# Reading substitutions in a minibinder against UDP-N-acetylmuramoylalanine--D-glutamate ligase

The binder covers a surface of UDP-N-acetylmuramoylalanine--D-glutamate ligase made of strands, their neighboring loops, and a helix near the end of the chain shown. The binder itself is a helical miniprotein of 69 residues. Every verdict on binding here is computed from predicted structures, and neither is measured.

The target, possibly one domain of the enzyme: MRPIIEFCVSNLGHGTEALKNKLEQNPGYDVIEYTCLGNCNQCRFEPFAMVNGEVVAADSPEELEAAIDSKIKELEAWDNLEID

The starting binder: SKKFMFRLLKEIKRNIRDNVDYKREFHRLNASASGSADRRRLEAMRQELDRMVANINAKKALLKALMAA

Predicted complex (target, then binder):
């Protein structure tokens, strides 16, 4: 399953643009940029993204990248989970 | 029982797939949206997407608890 990673246009100025561009180069990801349709209540001073609809936030773009990677690994674990 | 946990896991995987598919549909409409009717439809879809994520997370939490017992 290909994870959907969403970035808000207003958050790109907080240092997430390079991260967004890096993730866009991975064909296993569906990277999408929002133009704040009705969700402009997020006046955040910190980097954030959404992974399959869940908010992931961190204190820096580097920490956000690690948090996104961790969330994606969690999704892969769910995809591979079996109950005997 | 393991039968319940197996069924719950199947539901989680199905619900995740449905959420991803619906989010892709949302993005297609968002890219071509014009006028108030499209915006109302997008808002309704966003509310449904939020409900789907909440439901998935609740089921994940339940399964994690059952597996830890």

Each variant is compared with the parent sequence, meaning the best design so far.

## K60V

Is the K60V variant a gain or a loss for binding, in your view? A loss, by prediction. Lys60, on the binder's second helix, lies against target Trp78. Valine may be too short to reach that ring, but the variant has no reliable pose to confirm this.

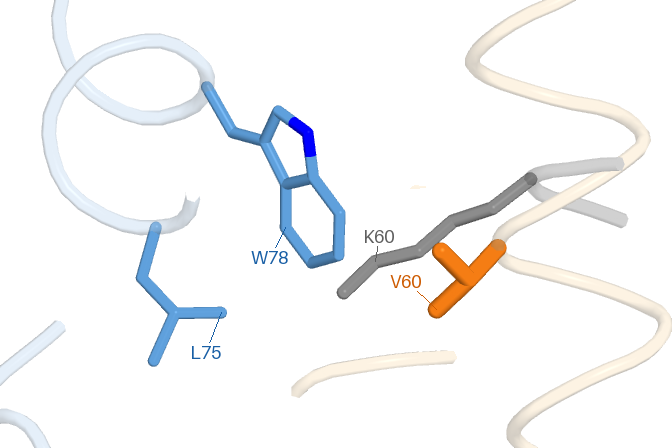
K60V beside target Leu75 and Trp78, with the old side chain gray, the new one orange and target residues blue. Here and below, any dashes link polar atoms that lie close in one sampled model; the text follows the consensus of the predictions, so the two can differ.

## R24K

How does binding shift, if at all, with R24K? It is predicted to shift downward. Arg24, on the first helix, touches target Ile4, forms a salt bridge with Asp30 and hydrogen-bonds to the backbone of Arg2, despite their like charges. The variant's placement is uncertain, but lysine keeps the charge, so arginine's reach and branched tip probably matter.

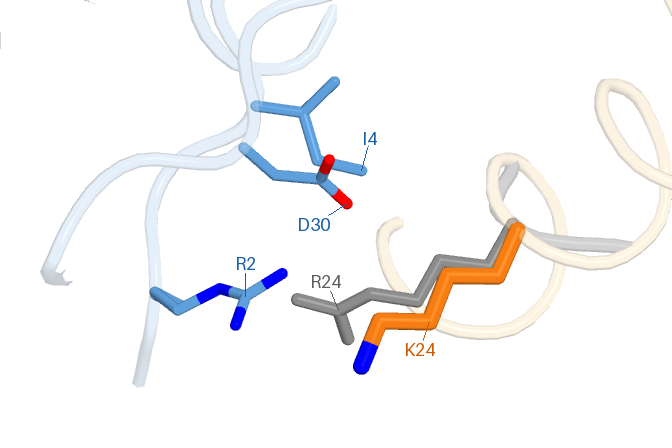
R24K laid onto the parent's pose, with target Arg2, Ile4 and Asp30.

## H27R

Does H27R compromise binding? Yes, predicted binding suffers badly. Binder His27 hydrogen-bonds to target Glu6 and rests against Ile32 and Tyr34. The variant cannot be placed reliably; perhaps flexible arginine fits these strands less well than a compact ring.

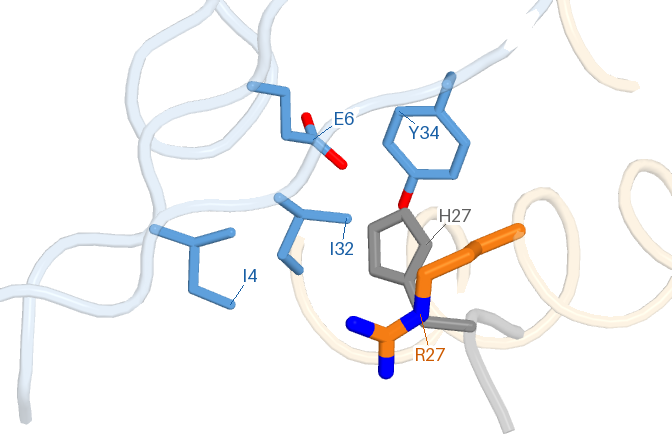
H27R among target Ile4, Glu6, Ile32 and Tyr34.

## L63Q

Would you call L63Q a gain or a loss? A large computed loss. Binder Leu63 leans on target Trp78, and no dependable pose emerges with glutamine. A polar amide is plausibly a poor replacement for hydrocarbon against that ring.

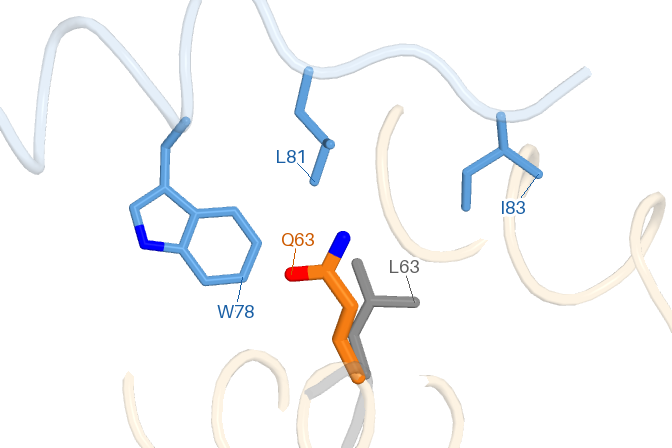
L63Q laid onto the parent's pose, with target Trp78, Leu81 and Ile83.

## K60L

Which way, if any, does K60L move binding? Sharply downward, in the prediction. Leucine might seem a natural partner for target Trp78, yet the modelled complex becomes uncertain, as with valine. Hydrophobicity alone apparently cannot replace binder Lys60.

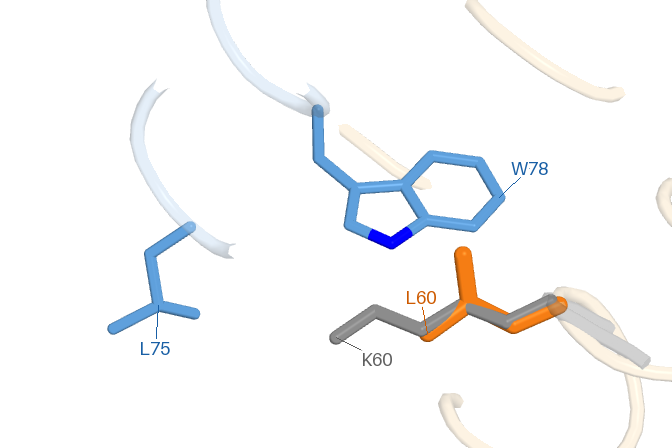
K60L laid onto the parent's pose, with target Leu75 and Trp78.

## L42A

Can you tell whether L42A compromises binding? It is predicted to do so. Leu42, on the second helix, has no consistent target contact in the parent, and the variant lacks a trustworthy pose, so the contacts leave this unexplained.

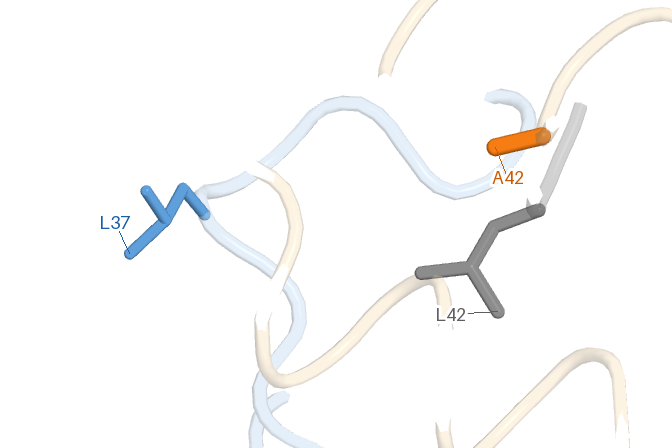
L42A with target Leu37.

## H27V

Is H27V a gain or a loss? A modelled loss. Valine cannot make binder His27's hydrogen bond to target Glu6 and offers less surface to Ile32 and Tyr34. Its pose is uncertain, but together with H27R it suggests a preference for a polar ring.

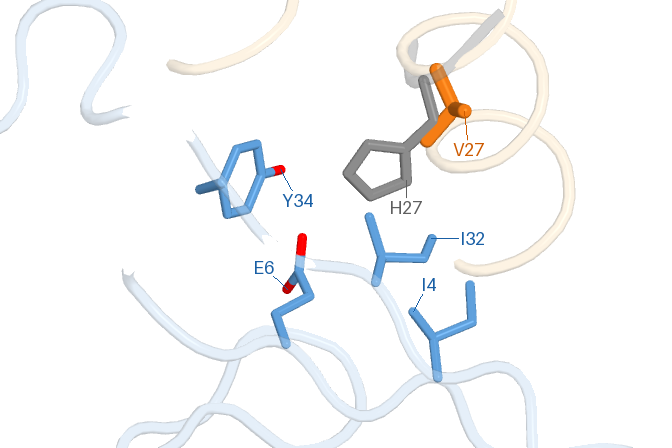
H27V laid onto the parent's pose, with target Ile4, Glu6, Ile32 and Tyr34.

## V53L

How do you expect binding to shift with V53L? It is predicted to shift upward. Binder Val53 touches target Gly53, while leucine also reaches Glu54. Elsewhere, binder Met67 gains contact with target Ile83. The added coverage may help in this background, and V53L joins the parent sequence.

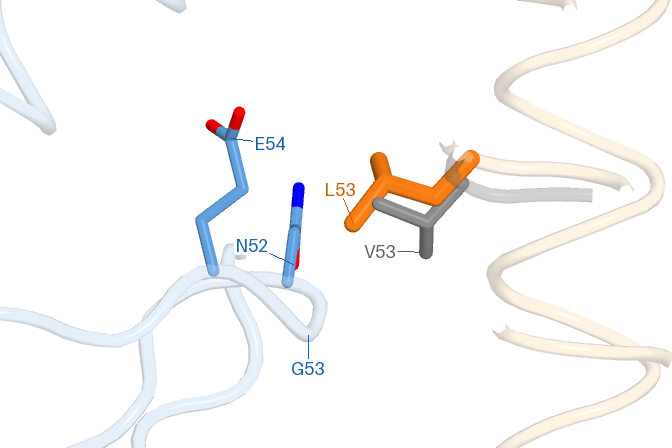
V53L beside target Asn52, Gly53 and Glu54.

## R17V

Does R17V compromise binding? Yes, computed binding weakens. Binder Arg17 lies against target Met1, which valine only grazes, and the binder moves. Its Leu9 leaves target Leu81 and Ile83, and its Lys13 trades a backbone hydrogen bond to target Asp79 for a salt bridge. New contacts, including binder Phe6 with target Glu82, apparently fail to compensate.

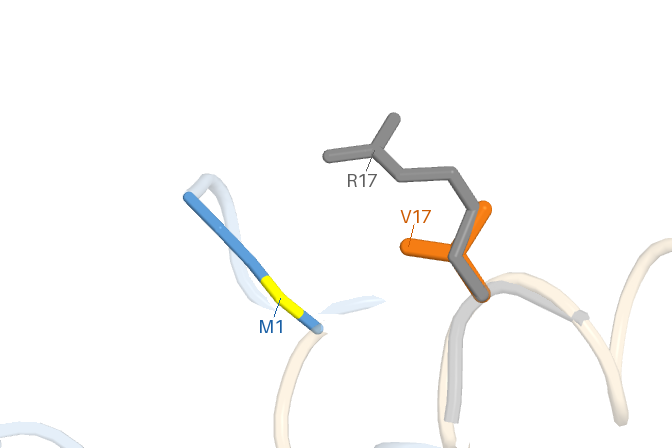
R17V near target Met1, with the old binder laid onto the new pose.

## K60R

Would you judge K60R a gain or a loss? A predicted loss. Arginine keeps lysine's contact with target Trp78 and adds a salt bridge to Glu54, but binder Asn57 loses its hydrogen bond to that glutamate. The new interaction may displace a more useful one.

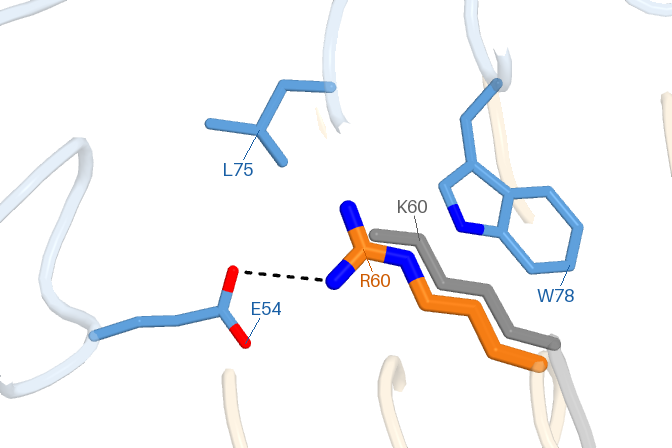
K60R with target Glu54, Leu75 and Trp78.

## K60W

How does binding respond to K60W? It falls steeply in the prediction. Tryptophan touches target Glu54 and Leu75 as well as Trp78, and hydrogen-bonds to the Asn52 backbone. However, the binder shifts: its Leu9 loses target Leu81 and Ile83, and its Lys64 approaches the like-charged target Lys71. Accommodating the ring seems to cost more than it brings.

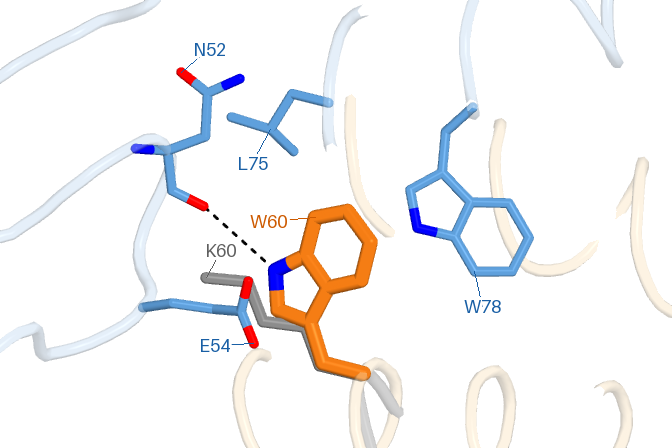
K60W with target Asn52, Glu54, Leu75 and Trp78, the old binder laid onto the new pose.

## K23L

Is binding compromised by K23L? No, it is predicted to strengthen. Binder Lys23 touches target Ile4 and forms a salt bridge with Glu6. Leucine gives up the bridge, stays against both residues and reaches Asn52. Binder Asn19 and Val20 also engage target Asn52, and binder Met5 meets target Ile83. Close fit appears to outweigh charge pairing here, and K23L is carried forward.

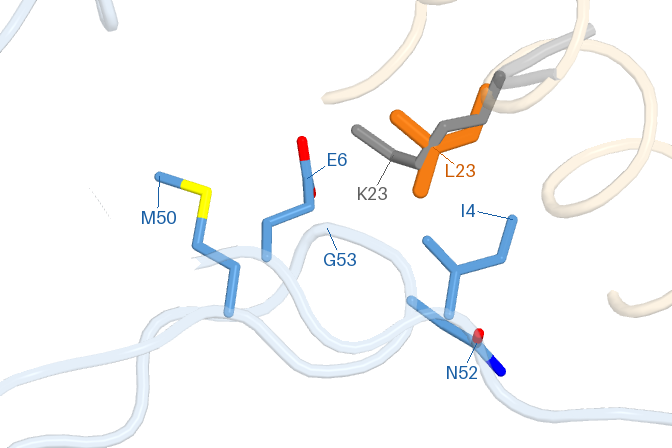
K23L among target Ile4, Glu6, Met50, Asn52 and Gly53.

## I16M

Is I16M a gain or a loss, in your view? A computed gain. Binder Ile16 makes no lasting target contact, whereas methionine reaches Leu75 and Trp78 on the target's helix. Its longer, flexible chain probably fills a hydrophobic gap. I16M joins the parent sequence.

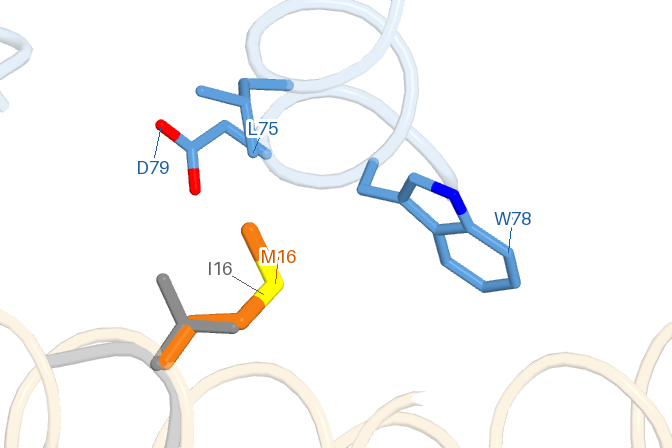
I16M beside target Leu75, Trp78 and Asp79.

## L53V

How does binding shift, if at all, with L53V? Predicted binding hardly moves. The restored valine now touches both target Gly53 and Glu54, just as leucine does, so leucine's earlier advantage may depend on the surrounding sequence. The parent keeps Leu53.

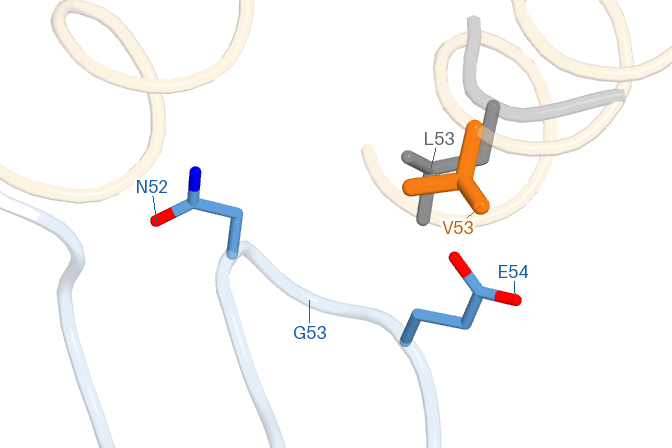
L53V beside target Asn52, Gly53 and Glu54.

## K64L

Does K64L compromise binding? No, modelled binding stays about level. Leucine rests on target Trp78 as binder Lys64 does, suggesting that the charge is dispensable here. Binder Val20 loses contact with target Asn52, and the parent keeps Lys64.

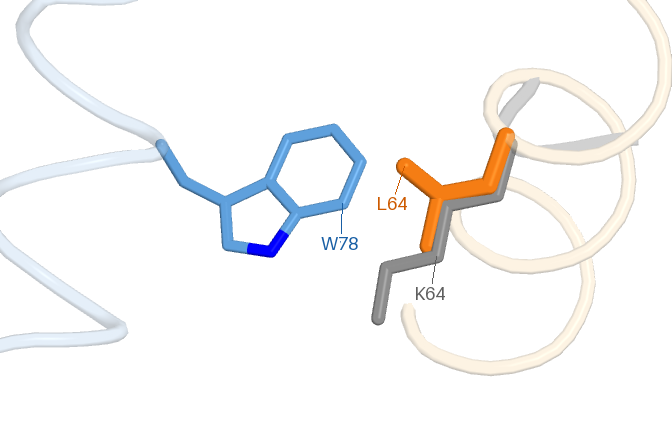
K64L beside target Trp78.

## L23F

Would you expect a gain or a loss from L23F? The prediction is a large loss. Phenylalanine retains leucine's contacts with target Ile4, Glu6 and Asn52 and adds Gly53. Those contacts do not explain the drop, though the rigid ring may crowd the site.

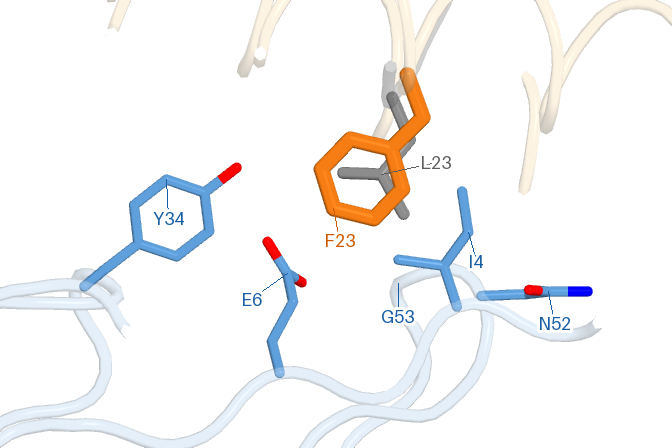
L23F among target Ile4, Glu6, Tyr34, Asn52 and Gly53.

## The resulting design and what the target wants

The best design carries I16M, K23L and V53L, and its predicted binding is far better than that of the starting binder.

Its sequence: SKKFMFRLLKEIKRNMRDNVDYLREFHRLNASASGSADRRRLEAMRQELDRMLANINAKKALLKALMAA

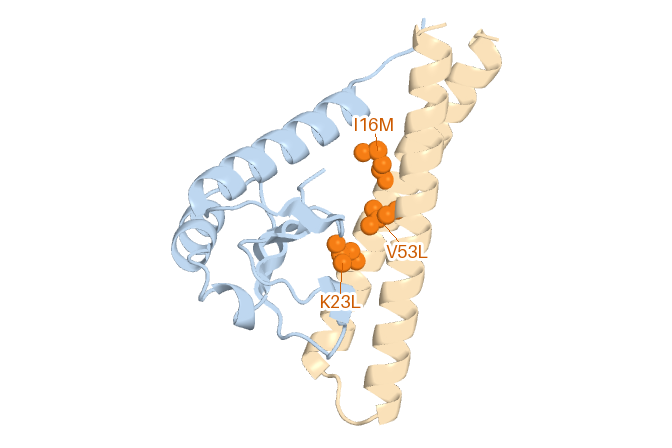
The whole final complex, with the target pale blue, the binder pale orange and side chains that differ from the start as orange spheres.

The predictions favor surrounding target Trp78 with hydrocarbon, supplied by binder Leu9, Ile12, Met16 and Leu63 and the stems of Lys60 and Lys64. Position 16 benefits from flexible reach, and 63 prefers leucine to polar glutamine. Position 64 accepts leucine, while at 60 lysine outperforms every replacement tried.

Across the target's strands, they favor a medium-sized hydrophobic residue at binder position 23, arginine at 24 facing target Asp30, and histidine at 27 against target Glu6, Ile32 and Tyr34. Leucine or valine serves at binder position 53 in the final background. Binder Arg17 is worth keeping, as is Leu42, which touches target Leu37 in the final model.

The predictions disfavor large aromatic rings at binder positions 23 and 60, and substitutions that gain a local contact while pulling binder Leu9 from the target's tail or binder Asn57 from target Glu54.